The target is a NUDIX domain-containing protein from Clostridia, possibly just one domain of the full protein. The binder, a nanobody, meets it mainly along strands, with neighbouring loops and a helix at the edges of the site.

Target sequence: MLFLERRGTLEIRFFPVNSIQSNILQIAVIFTIYNGQMVFVKNNGRNGWEMPGGHREKGEDINITASRELCEETGASKFFIKPLCDYSVTSCDNTGYGRLFYAEVFEKEKINDSEVEELKLFTKVPVNLMFSEVQGALLNKVFTLIDTNGLNYE

Starting nanobody: QVQLQESGGGSVQAGGSLTLSCAASGYTFSKYAMGWFRQAPGKENEGVAAIGSVFGIATYADSVKGRFTISRDNAKDTVYLRMNSLKPEDTAIYYCASGHFDGGTVGSDAYWGQGTQVTVSS

Folding the sequences together gives this model.
Amino acid sequence: MLFLERRGTLEIRFFPVNSIQSNILQIAVIFTIYNGQMVFVKNNGRNGWEMPGGHREKGEDINITASRELCEETGASKFFIKPLCDYSVTSCDNTGYGRLFYAEVFEKEKINDSEVEELKLFTKVPVNLMFSEVQGALLNKVFTLIDTNGLNYE
Amino acid sequence: QVQLQESGGGSVQAGGSLTLSCAASGYTFSKYAMGWFRQAPGKENEGVAAIGSVFGIATYADSVKGRFTISRDNAKDTVYLRMNSLKPEDTAIYYCASGHFDGGTVGSDAYWGQGTQVTVSS
């Protein structure tokens, strides 16, 4: 038996990219680097920081969702983006699915997205994260993948 | 002016290995992603591999995963493609590129090298 009561009702699982079909994936979340710093946004009506991201639109491929949301929320005009993994979040009996991406922004323009209240660059993970358990798990996954796929140890 | 110059192409037998190099000049190499593309006779240009500028994170076409490795040396302004277990299907002109990379494609404002021929015989 899994540790159901010790883990509470929230479970986060990771899968290889493309383990989950695009039409089931609901959200793209993008760990984003600009000028050597992590990019976080604060959306209107929320009291914490989030990685750029958003929901897949009807008929949209999740990878297109990621590029679209990155551009909309950060103003990115030239970037490198790739998927890292698929994931699920289960709360009680409800399971949501997402794809986690990595992006490097090289050039950006002024943000013209009324839903983004603020964009800020961080050298360390912000203390005040929206959805902190989920984003914390996603950030830990990013850092693990970076360490294992890492620099060519120059 | 931006210049990208590939080298290391040639002819090998199937199962062999080659390493391509691309020397860059005329821009801040370390700030941008780099990629390799190829065009086989009668086929469209396709993305092979790309590598980010910060953490060395790379992406590969499914057809080359596990066989090809992209790497970069920012001190020499050079990107590499190590190709192992080569197949006749890998025969193509290989181009390095610098620019915007999204899912194996590169933006229309990309800078391109002249290309280097790789020929794999069975």

Every structure and binding effect here is a computed estimate, not a measurement. Numbering runs sequentially along each chain rather than by an antibody scheme, and all replacements are in the binder.

## Round 1

Is I57V with D102T a predicted upgrade over the starting design?

Result: Yes, a predicted upgrade, and both carry forward. In CDR2, the smaller Val57 keeps the target's Lys82, Tyr102 and Ile146 and adds Phe80, while binder Phe55 gains target Asn149 and Leu151. In CDR3, Thr102 gives up aspartate's hydrogen bond to target Ser67 but still rests on Phe79 and Ile81. Either replacement could be responsible.

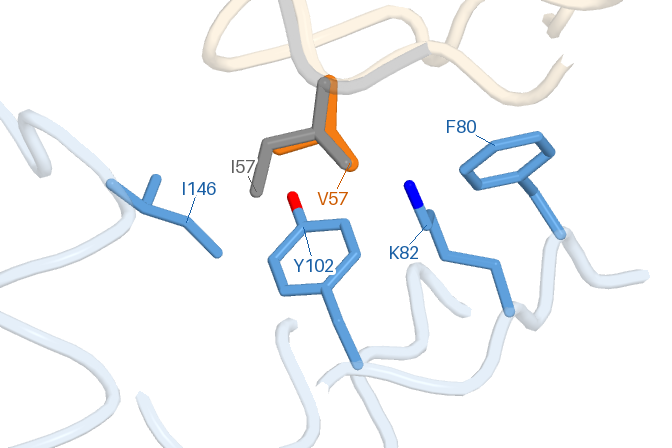
I57V (old side chain gray, new orange) with target Phe80, Lys82, Tyr102 and Ile146 (blue). Dashes in these pictures mark polar contacts in a single prediction; the text goes by what most predictions agree on, which may be fewer bonds.

## Round 2

How does modelled binding shift, if at all, with V54I?

Result: It shifts upward, and V54I is kept. This CDR2 residue still lies against target Glu104 but loses its backbone hydrogen bond to it, so the contacts do not explain the gain.

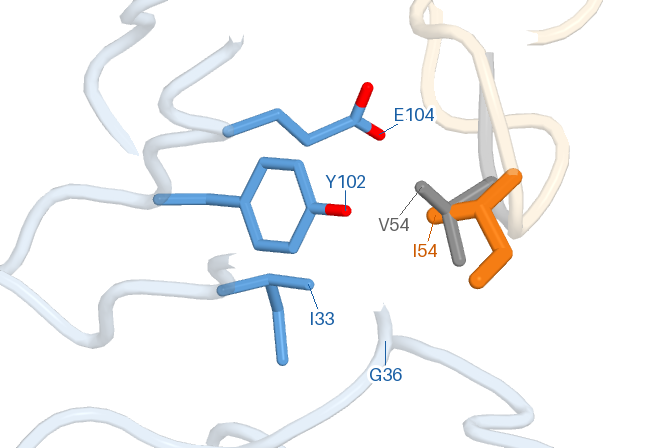
V54I with target Ile33, Gly36, Tyr102 and Glu104.

## Round 3

Would A33G, S53T and V57F together be expected to mature affinity?

Result: No, predicted affinity erodes sharply. In CDR1, Gly33 lacks the methyl that met target Phe80 and Phe106. Thr53 preserves serine's hydrogen bonds to target Glu104 and adds Phe106. Phe57 leaves target Phe80 and reaches Leu84, Leu145 and Gly150, while binder Ile54 and Phe55 lose contacts. No single replacement can be blamed.

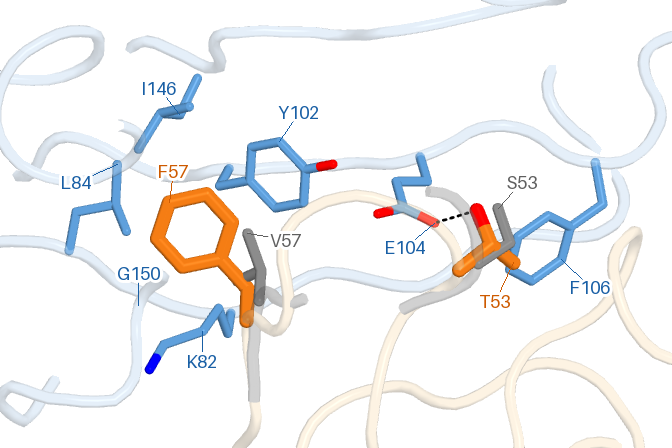
V57F and S53T with target residues including Leu84, Glu104 and Phe106.

## Round 4

Does T105N make the nanobody a weaker binder in the model?

Result: No, predicted binding is about the same, and T105N is dropped. Neither residue makes lasting target contact from this CDR3 position.

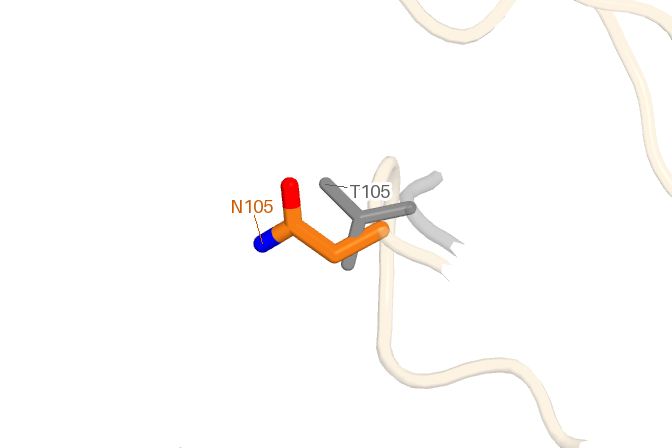
T105N, with no target residue near enough to draw.

## Round 5

In which direction, if any, do A58G and G99T move predicted binding?

Result: Steeply downward. Gly58 keeps alanine's backbone hydrogen bond to target Lys82, and CDR3's Thr99, like the glycine before it, only grazes target Phe106. Elsewhere, binder Tyr32 loses its packing against target Glu107, and binder His100 its hydrogen bond to target Phe79's backbone. The local contacts leave the drop unexplained.

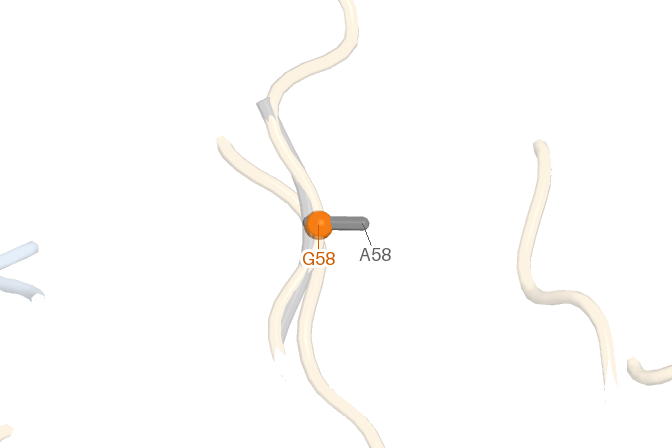
A58G, with no target residue near enough to draw.

## Round 6

Does Y32L with G103R help or hurt predicted binding?

Result: It hurts badly in the model. CDR1's Tyr32 lies against target Phe106 and Glu107 and hydrogen-bonds to the latter, whereas leucine, with no ring or hydroxyl, merely brushes Phe106. CDR3's Gly103 skims target Ile81, while the long, charged arginine meets Ile64. Either could be costly.

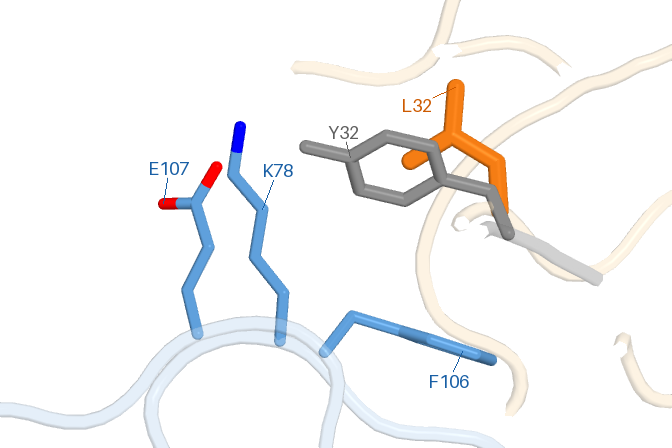
Y32L with target Lys78, Phe106 and Glu107.

## Round 7

Is Y32F with V57F a predicted upgrade over the best design so far?

Result: No, a large predicted downgrade. Lacking the hydroxyl, Phe32 loses target Glu107 and hardly meets Phe106. Phe57 again leaves target Phe80, and binder Phe55 loses target Thr148, Asn149 and Leu151. Both Tyr32 variants suggest the hydroxyl matters, though neither isolates it.

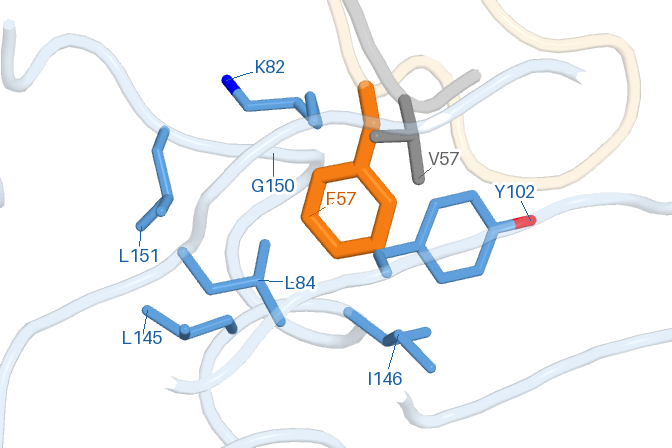
V57F with target residues including Leu84, Leu145, Ile146 and Leu151.

## Round 8

How does modelled binding shift, if at all, with F55L?

Result: It shifts far downward. The Phe55 ring in CDR2 spans target Ile33, Tyr102, Ile146, Thr148, Asn149 and Leu151. Leucine loses Ile146, Asn149 and Leu151, and a new backbone hydrogen bond to target Glu104 does not compensate. This largely hydrophobic patch probably needs the ring's breadth.

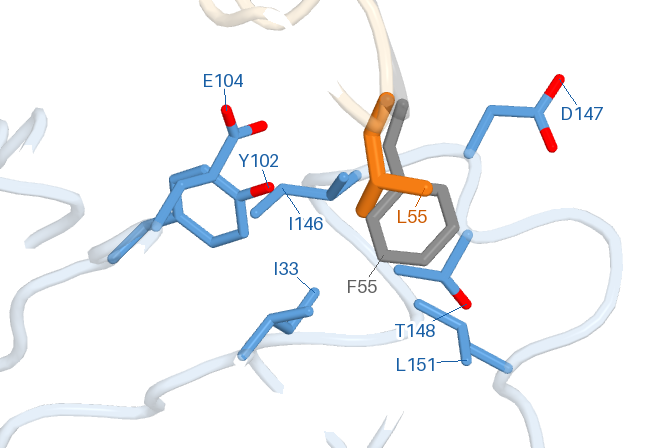
F55L with target residues including Ile33, Tyr102, Ile146 and Leu151.

## Round 9

Would K31S, V57F and G104L together be expected to mature affinity?

Result: No, predicted affinity stays roughly flat, and none is kept. CDR1's Ser31, like lysine, only grazes target Phe106, and CDR3's position 104 has no lasting contact either way. Phe57 trades target Phe80 and Lys82 for Leu84 and Leu145. It is therefore tolerable in this combination, though gains and losses may be cancelling.

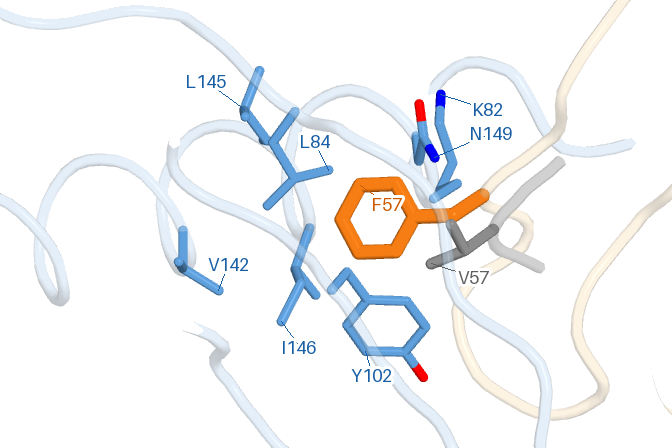
V57F with target residues including Lys82, Leu84, Tyr102 and Leu145.

## Round 10

Do G99T, V106A and A110S make the nanobody a weaker binder in the model?

Result: No, a predicted stronger one, and all three are kept. Thr99 now skims target Lys78 as well as Phe106, while binder positions 106 and 110 make no lasting contact before or after. Binder His100 gains packing against target Lys78 and Phe106 but loses its bond to Phe79's backbone. CDR3 may settle differently, but the credit cannot be divided. Round 5's drop evidently depended on more than G99T alone.

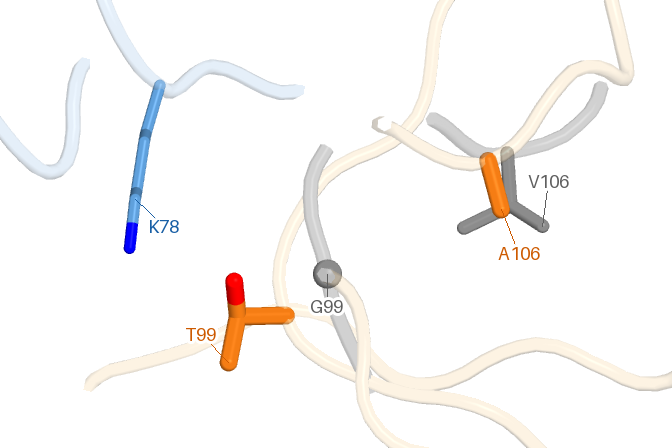
G99T and V106A with target Lys78.

## Round 11

In which direction, if any, do S53W and D109E move predicted binding?

Result: Far downward, with no reliable bound arrangement predicted. Binder Ser53 hydrogen-bonds to target Glu104, and CDR3's Asp109 forms a salt bridge with target Lys78. Tryptophan may be too bulky, or the longer glutamate may misplace the charge.

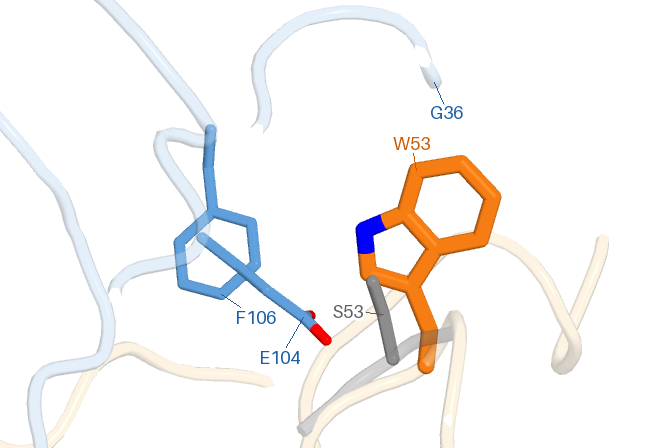
S53W with target Gly36, Glu104 and Phe106.

## Round 12

Does T102D help or hurt predicted binding?

Result: It hurts greatly in the model. Thr102 rests on target Phe79 and Ile81, while the restored aspartate keeps only Phe79 and does not recover its bond to Ser67. A neutral, methyl-bearing side chain probably suits these nonpolar neighbours better, which suggests D102T contributed in round 1.

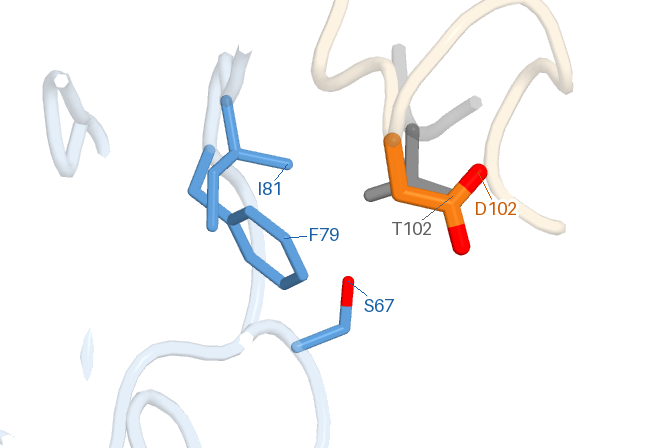
T102D with target Ser67, Phe79 and Ile81.

## Round 13

Is G104L a predicted upgrade over the best design so far?

Result: Yes, a predicted upgrade, and it is kept. Like glycine, Leu104 makes no lasting target contact. However, binder Gly103 gains a backbone-to-backbone hydrogen bond with target Ile81, as Thr102 releases target Phe79. Leucine may shape the loop favorably, an effect perhaps masked or absent in round 9.

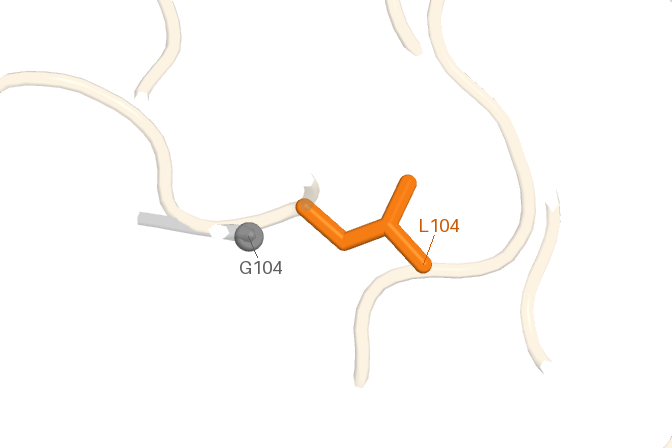
G104L, with no target residue near enough to draw.

## Round 14

How does modelled binding shift, if at all, with S53E and F101D?

Result: It shifts far downward, and the model cannot place the binder confidently. Glu53 would put negative charge beside target Glu104, serine's hydrogen-bond partner. CDR3's Phe101 pairs its backbone with target Phe79 and Ile81, and aspartate might unsettle that pairing. Their effects cannot be separated.

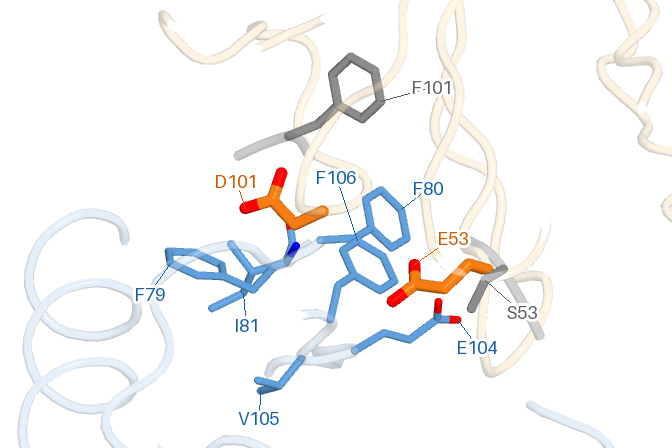
S53E and F101D laid onto the earlier design's pose, with target residues including Phe79, Ile81 and Glu104.

## Round 15

Would A33I be expected to mature affinity?

Result: No, predicted affinity erodes severely, and no dependable complex emerges. Binder Ala33 nestles against target Phe80 and Phe106, where branched isoleucine probably finds too little room.

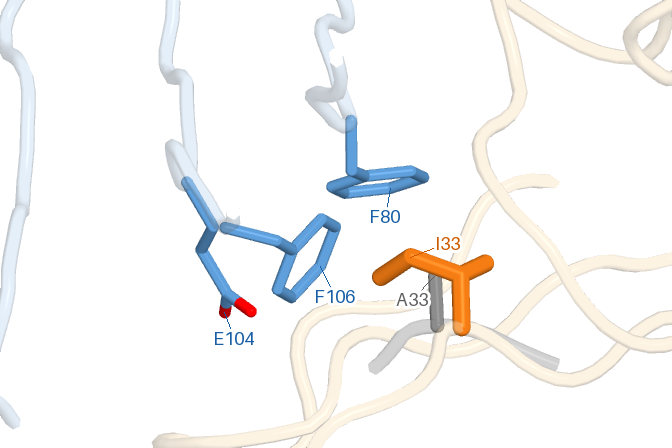
A33I with target Phe80, Glu104 and Phe106.

## What the target wants

The best design is round 13's, carrying V54I, I57V, G99T, D102T, G104L, V106A and A110S. It has a confidently modelled interface and is predicted to bind far better than the start.

Final nanobody: QVQLQESGGGSVQAGGSLTLSCAASGYTFSKYAMGWFRQAPGKENEGVAAIGSIFGVATYADSVKGRFTISRDNAKDTVYLRMNSLKPEDTAIYYCASTHFTGLTAGSDSYWGQGTQVTVSS

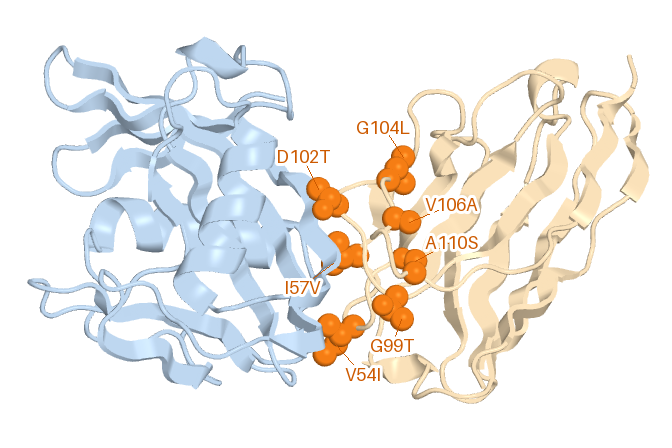
The final complex, target pale blue and binder pale orange, with side chains that differ from the start as orange spheres.

In CDR1, the predictions favor Tyr32 bonding to target Glu107 and a small Ala33 against target Phe80 and Phe106. In CDR2, they favor a small hydroxyl side chain at 53 and isoleucine at 54 beside target Glu104, with aromatic Phe55 and compact Val57 covering target Tyr102 and Ile146. In CDR3, they favor neutral Thr102, the backbones of Phe101 and Gly103 bonded to the target strand at Phe79 and Ile81, and Leu104 shaping the loop. Asp109 retains its salt bridge to target Lys78.

The predictions argue most directly against isoleucine at binder position 33, leucine at 55 and aspartate at 102. Bulk or negative charge at 53 and loss of Tyr32 also look risky, though these appear only alongside other replacements.